# Swapping side chains on a minibinder for an Acidithiobacillus ferredoxin family protein

Target sequence: MPHVITENCIMCRYGSCVDVCPVVCFHEGPNFMTIDPAECVDCGICVNACEANAIFPAAQLPPSLAHYQRLNEALSAVWPLVIEASGPLTDADAWNGAIGKLQHLVGRMNHSGG

Starting binder, 72 residues: DEIEEEFYEFKKDLAKRSPSLRRKFERHAKRLLKYAKRSEKRFRGLKLLYEITSPEEFEKILEKVIRRIAAQ

Here is the predicted structure of the unmutated complex.
Amino acid sequence: MPHVITENCIMCRYGSCVDVCPVVCFHEGPNFMTIDPAECVDCGICVNACEANAIFPAAQLPPSLAHYQRLNEALSAVWPLVIEASGPLTDADAWNGAIGKLQHLVGRMNHSGG
Amino acid sequence: DEIEEEFYEFKKDLAKRSPSLRRKFERHAKRLLKYAKRSEKRFRGLKLLYEITSPEEFEKILEKVIRRIAAQ
Repeated sequence: MPHVITENCIMCRYGSCVDVCPVVCFHEGPNFMTIDPAECVDCGICVNACEANAIFPAAQLPPSLAHYQRLNEALSAVWPLVIEASGPLTDADAWNGAIGKLQHLVGRMNHSGG
Repeated sequence: DEIEEEFYEFKKDLAKRSPSLRRKFERHAKRLLKYAKRSEKRFRGLKLLYEITSPEEFEKILEKVIRRIAAQ
């Protein structure tokens, strides 16, 4: 079972997880980061690297966050793979721990033409 | 330098385990060295995976890494 990035990453996107992933399985959106479940090797190294504490093994995913499993899969298909994260969003620390962040997710990104 | 020494020693360990792994690692050595120099933590994570997986499992992991860094 892969690891899953969940809600607290939204609006934070610290990106330290990218730096520690040996298989480079992270995809970056405008205000969120996702794990490609097909590439994740379930090593868990990223869990303690995430300043937002947003990463769970799928087996330990709280029911209230279960929909992030599919969201990680779907967004990894359209967001660019990154080997170096863009860095924390400007207000990351202010958003860390906020609730109800799914409404703030910048949705499926159109390609540069869109 | 320190990362290059660790990289070289890792390459030697791979050669002892499998000629196939050695050949694959050598073919992509420049990219893999760059990968290691960009992040010590990432490289050491790869070495941990080497230690805890079978040769067959690690070969698949190495293929993923090579594919991902080549796509950049």

The target is a ferredoxin family protein from Acidithiobacillus. The site takes in its helical residues V18 to V20, the loop from C21 to C25, and further loop residues between A38 and I45 and from L81 to E84. It mixes hydrophobic side chains, acidic groups and exposed backbone.

All structures and binding effects here are computed, not measured. Each round makes one or more swaps in the best binder so far, called the reference.

## Round 1: S39V and K41H

Q: How does predicted affinity change with S39V and K41H?

A: It falls, so the starting design stays the reference. Binder S39 hydrogen-bonds to target D19 and its backbone, while binder K41 rests against target V20. Valine has no hydroxyl, and histidine lacks lysine's flexible reach. Either could matter, but the variant cannot be placed reliably enough to tell.

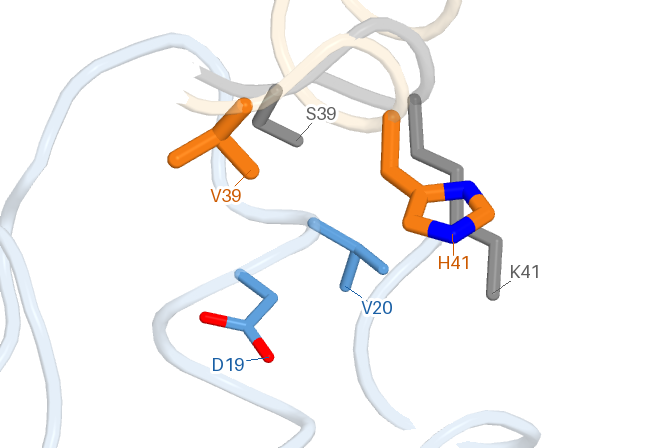
Binder swaps K41H and S39V beside target D19 and V20, with old side chains in gray, new ones in orange and target residues in blue. These views use one predicted model apiece and draw its polar contacts as dashes; the text follows the consensus of the predictions, so the two can differ.

## Round 2: L49Q and R68L

Q: What do L49Q and R68L do to predicted binding?

A: They leave it about as is, and neither is kept. Binder L49 touches target P22 and V41. Binder R68 forms salt bridges with target D36 and E39 and hydrogen-bonds to the V24 backbone. Removing that charge looks costly, but the variant's position is uncertain and the contacts don't explain the tie.

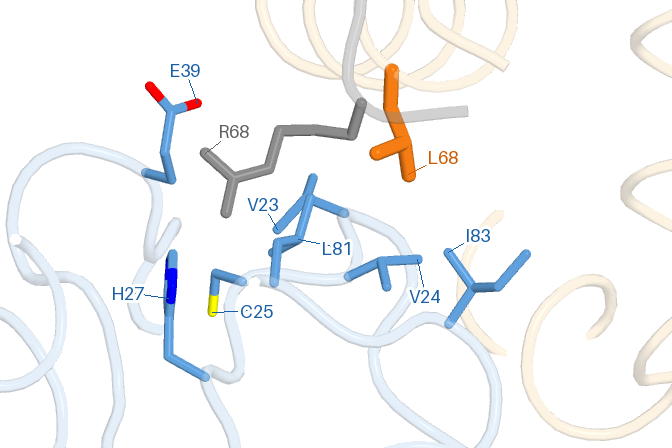
Binder R68L near target V23, V24, C25, E39 and L81.

## Round 3: R42K and G45T

Q: Which way, if any, do R42K and G45T move predicted binding?

A: Upward, and this becomes the reference. Binder R42 hydrogen-bonds to the backbone of target V18, C21 and I83. Lysine keeps the V18 and I83 bonds, packs against V24 and adds a backbone-to-backbone bond with D19.

Binder G45 only grazes the target, whereas threonine sits against target P22 and I45 and bonds to the V20 backbone. Filling that space may help, though the swaps can't be separated. Binder S39 loses its bonds to target D19, so they appear dispensable.

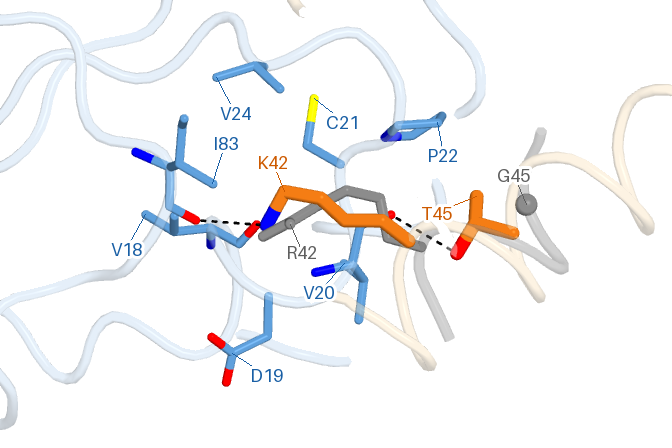
Binder R42K and G45T with target V18 through P22, V24 and I83.

## Round 4: Y35W and K64Y

Q: What happens to predicted affinity with Y35W and K64Y?

A: It drops sharply, and both are discarded. Binder Y35 hydrogen-bonds to the backbone of target P22. Binder K64 lies across target V23 and V41 and bonds to the A38 and E39 backbone. No dependable binding geometry emerges, perhaps because the bulkier rings cannot put their donors in the same places.

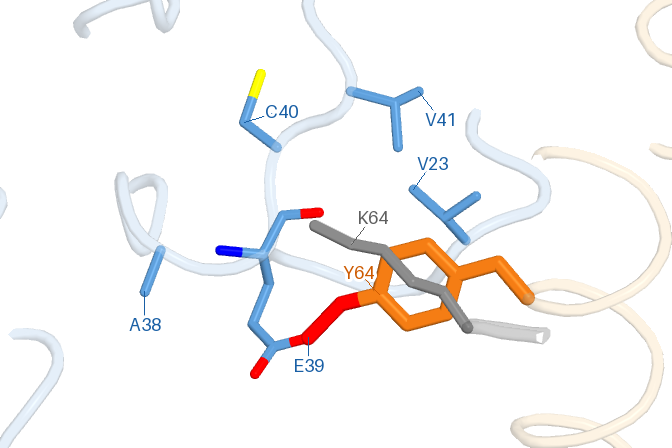
Binder K64Y near target V23 and A38 through V41.

## Round 5: L48Y

Q: How does L48Y affect modelled binding?

A: It boosts binding in the model, and Y48 joins the reference. This lone swap in the binder's third helix earns the credit itself. Leucine and tyrosine both pack against target I45. The broader ring may cover that hydrophobic side chain better, though it finds no new partner.

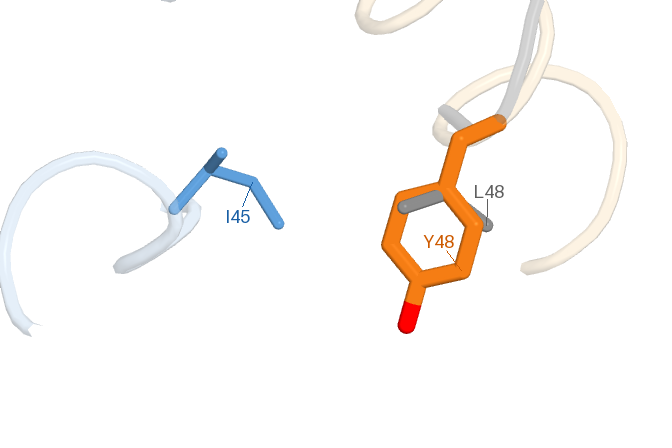
Binder L48Y beside target I45.

## Round 6: K42D and L49W

Q: In what direction, if any, do K42D and L49W push predicted binding?

A: Steeply downward, so the reference stands. Binder K42 donates hydrogen bonds to the target's backbone oxygens, which a short, negative aspartate cannot do. Binder L49 touches target C43, where tryptophan may be too large. Both explanations are inferences, since the model finds no convincing fit.

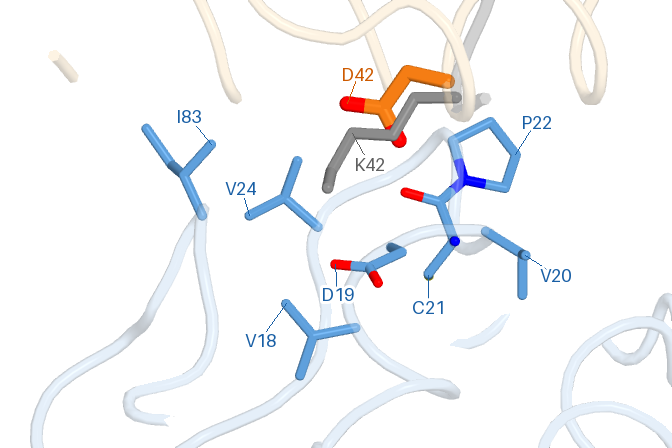
Binder K42D, laid onto the earlier design's pose, with target V18 through P22, V24 and I83.

## Round 7: K11E

Q: How does predicted affinity respond to K11E?

A: It holds roughly steady, and the swap is not kept. Position 11 is in the binder's first helix, where neither lysine nor glutamate makes lasting contact with the target. That probably explains why reversing the charge matters so little.

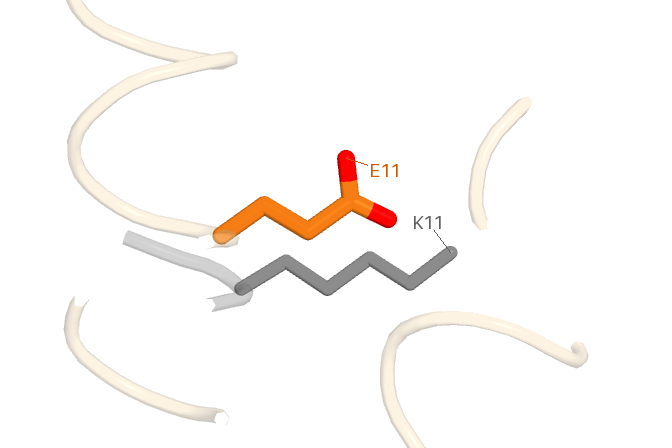
Binder K11E, with no target residue close enough to draw.

## Round 8: K42R and I61L

Q: What effect do K42R and I61L have on computed binding?

A: They erode it badly, and the reference is unchanged. Binder R42 keeps lysine's contacts and regains the backbone bond to target C21. Binder I61 only brushes target V23 and V41, while leucine packs against V41. Even binder S39 recovers its bonds to target D19. These contacts don't explain the loss, a reminder that a busier interface need not be predicted to bind better.

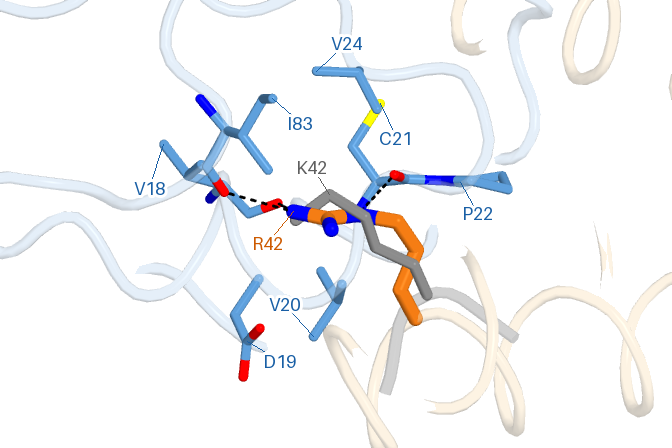
Binder K42R with target V18 through P22, V24 and I83.

## Round 9: T45S, L46T and R68E

Q: Which way, if at all, do T45S, L46T and R68E shift predicted binding?

A: Far downward, and none is kept. Binder T45 and L46 both cover target P22, and their replacements offer less hydrophobic surface. Binder R68 bonds to the backbone of target V23 and V24 and lies against E39. Glutamate cannot donate those bonds and may repel E39. The variant has no trustworthy placement, so the cause stays open.

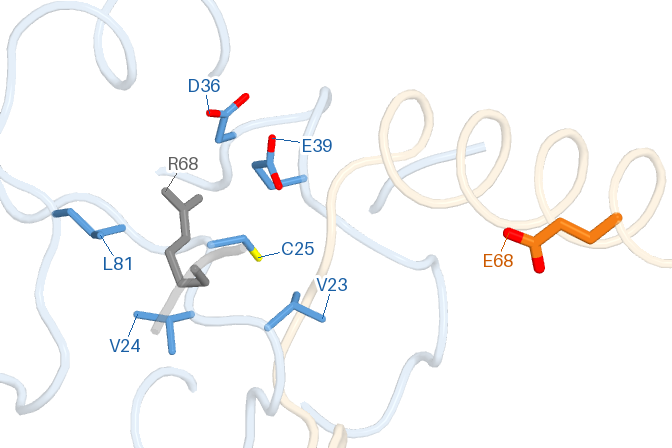
Binder R68E, laid onto the earlier design's pose, near target V23, V24, C25, D36, E39 and L81.

## Round 10: L49F and V65Y

Q: What change in predicted affinity follows L49F and V65Y?

A: It falls a long way, and the reference stays. Binder L49 meets target C43, and binder V65, on the fourth helix, meets target V23. Aromatic rings may crowd these spots, although the model offers no firm arrangement to check.

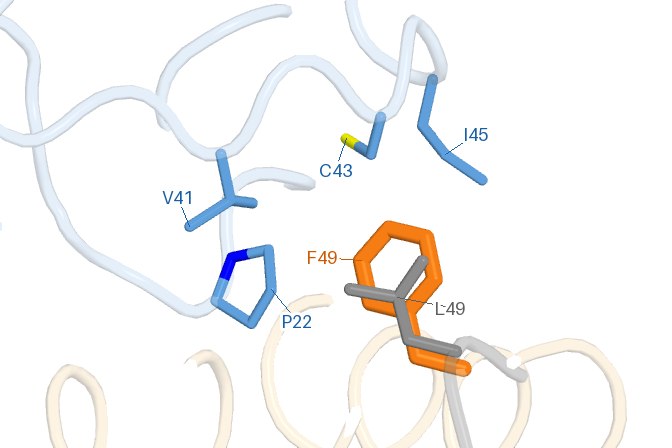
Binder L49F near target P22, V41, C43 and I45.

## Round 11: K42L and K64R

Q: How do K42L and K64R alter predicted binding?

A: They weaken it severely, and both are dropped. Leucine at binder 42 cannot reproduce lysine's side-chain bonds to the backbone of target V18 and I83. Arginine at binder 64 keeps the charge but brings a larger tip to target V23, V41 and A38. With the complex poorly defined, neither can be singled out.

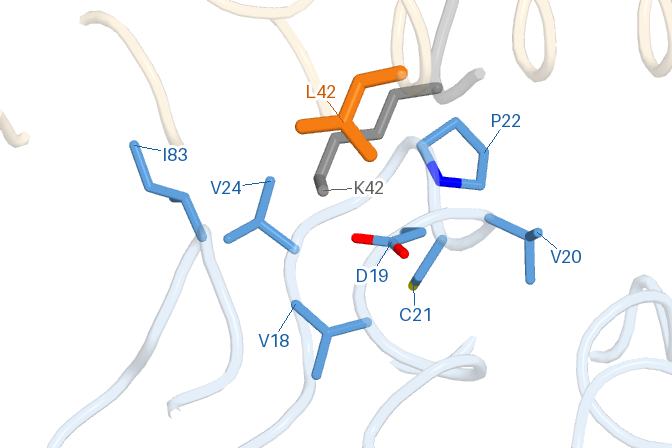
Binder K42L with target V18 through P22, V24 and I83.

## Round 12: K42G and K64S

Q: Where do K42G and K64S take predicted binding?

A: Far lower, so the reference holds. Both binder lysines lay their carbon chains on target valines, K42 on V24 and K64 on V23 and V41, while reaching backbone oxygens. Glycine and serine are probably too small for that double job, and the variant settles into no clear position.

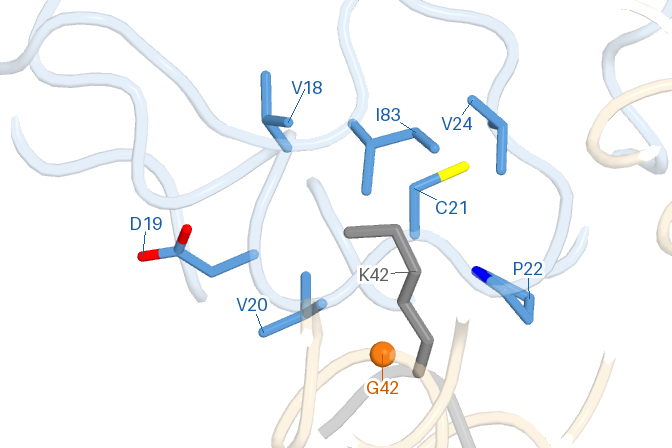
Binder K42G with target V18 through P22, V24 and I83.

## Round 13: E5K and E57R

Q: What becomes of predicted affinity with E5K and E57R?

A: It rises, and both enter the reference. Binder position 5 makes no lasting target contact with either residue. Binder E57 makes none either, but arginine reaches the backbone of target V41 and D42. Binder V65 also gains contact with target P22. The new hydrogen bonds are a plausible cause, though both swaps also add positive charge, which may suit this acidic site.

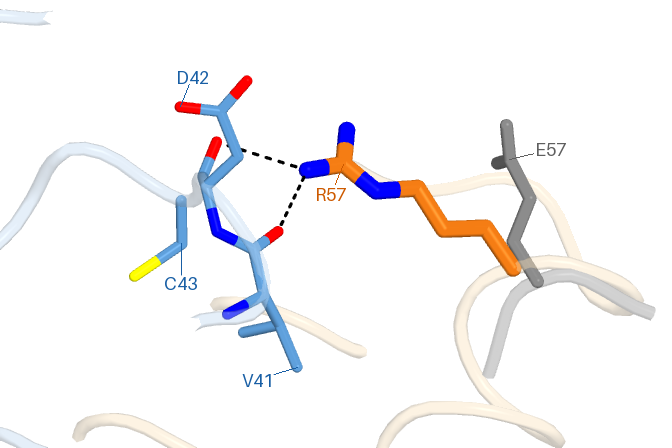
Binder E57R beside target V41, D42 and C43.

## Round 14: K11E, E40P and R68Q

Q: How do K11E, E40P and R68Q change modelled binding?

A: They strengthen it in the model, and all three carry forward. Binder positions 11 and 40 have no stable target contact before or after. At binder 68, glutamine keeps the backbone bond to target V24, packs against V23 and replaces arginine's salt bridge to E39 with a hydrogen bond.

Binder K64 now forms a salt bridge with target E39, while binder K42 trades its backbone bond to target I83 for one to C21. Proline might also steady the start of the binder's third helix. K11E was neutral alone, which points loosely to the other two swaps.

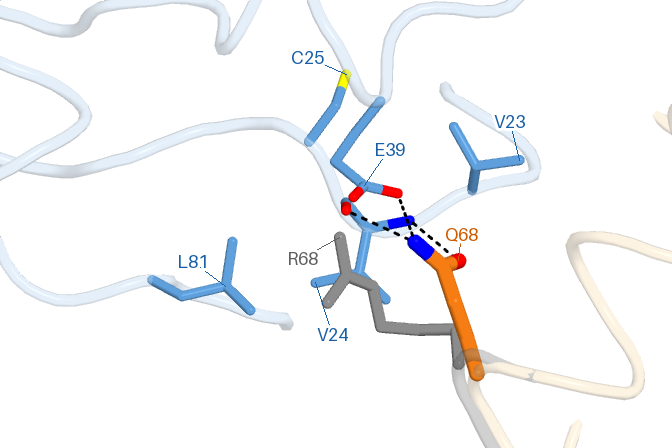
Binder R68Q with target V23, V24, C25, E39 and L81.

## Round 15: T45A and Q72F

Q: In what direction, if any, do T45A and Q72F move predicted binding?

A: Upward, giving a new reference. Binder A45 still touches target P22 but gives up threonine's contacts with V20 and I45, including the hydrogen bond. At the binder's tail, Q72 hardly reaches target I83, whereas phenylalanine spreads over L81, V82 and I83. Binder K42 also regains its I83 bond and lets go of its bond to C21. Covering the hydrophobic patch may drive the gain, but neither swap is tested alone.

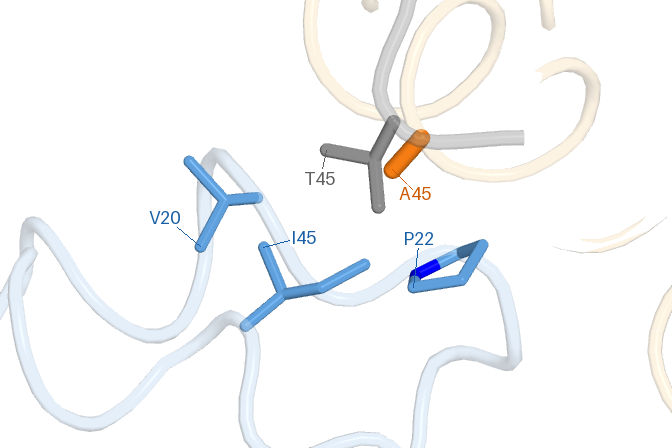
Binder T45A near target V20, P22 and I45.

## Round 16: R57M and Q68L

Q: How is predicted affinity affected by R57M and Q68L?

A: It falls sharply, and neither is kept. Binder M57 loses arginine's backbone bond to target V41 and makes no lasting contact. Binder L68 packs against target V23 and V24 but lacks glutamine's bond to the V24 backbone, and binder K64 loses contacts with target E39. Lost hydrogen bonds may be responsible. Leucine at 68 was also part of the tie in round 2, so it cannot simply take the blame.

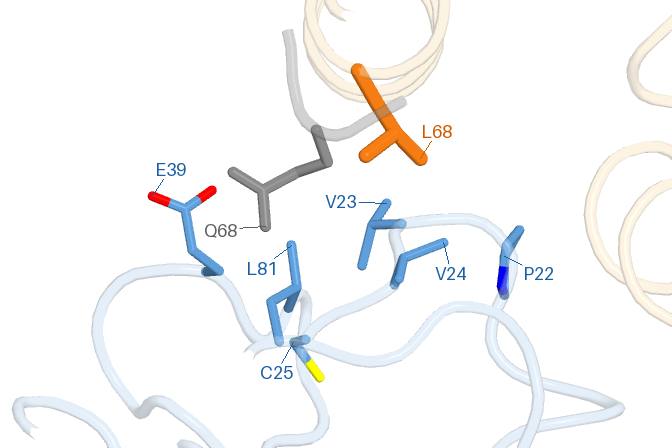
Binder Q68L with target P22 through C25, E39 and L81.

## The final design

The best design comes from round 15, with a confidently modelled interface and far better predicted binding than the start. It carries E5K, K11E, E40P, R42K, G45A, L48Y, E57R, R68Q and Q72F.

Final sequence: DEIEKEFYEFEKDLAKRSPSLRRKFERHAKRLLKYAKRSPKKFRALKYLYEITSPERFEKILEKVIRQIAAF

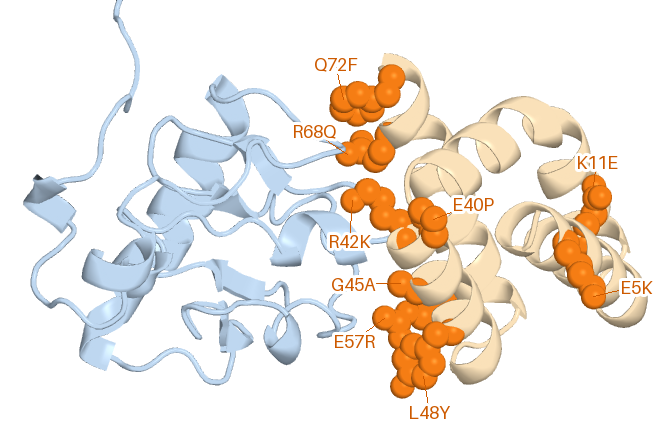
The final complex, with the target in pale blue, the binder in pale orange and side chains that differ from the start as orange spheres.

## What this target wants

The predictions favor side chains that donate hydrogen bonds to the target's exposed backbone. Binder K42 serves target V18 and I83, Y35 serves P22, R57 serves V41, K64 serves A38 and E39, and Q68 serves V24. Positive residues meet the acids, with binder R38 at target E84, and K64 and R67 at target E39.

They also favor hydrophobic cover sized to each spot: binder A45 and L46 on target P22, L49 on C43 and I45, I61 on V41, and V65 on V23. Rings fit at binder 48, against target I45, and at binder 72, over target L81 to I83.

The predictions discourage replacing the binder's lysines at 42 and 64, putting aromatics at 49 or 65, placing acids at 42 or 68, and removing the donors at 57 and 68 together. Only L48Y is shown to help on its own, so the rest of this advice draws on modelled contacts and combined swaps.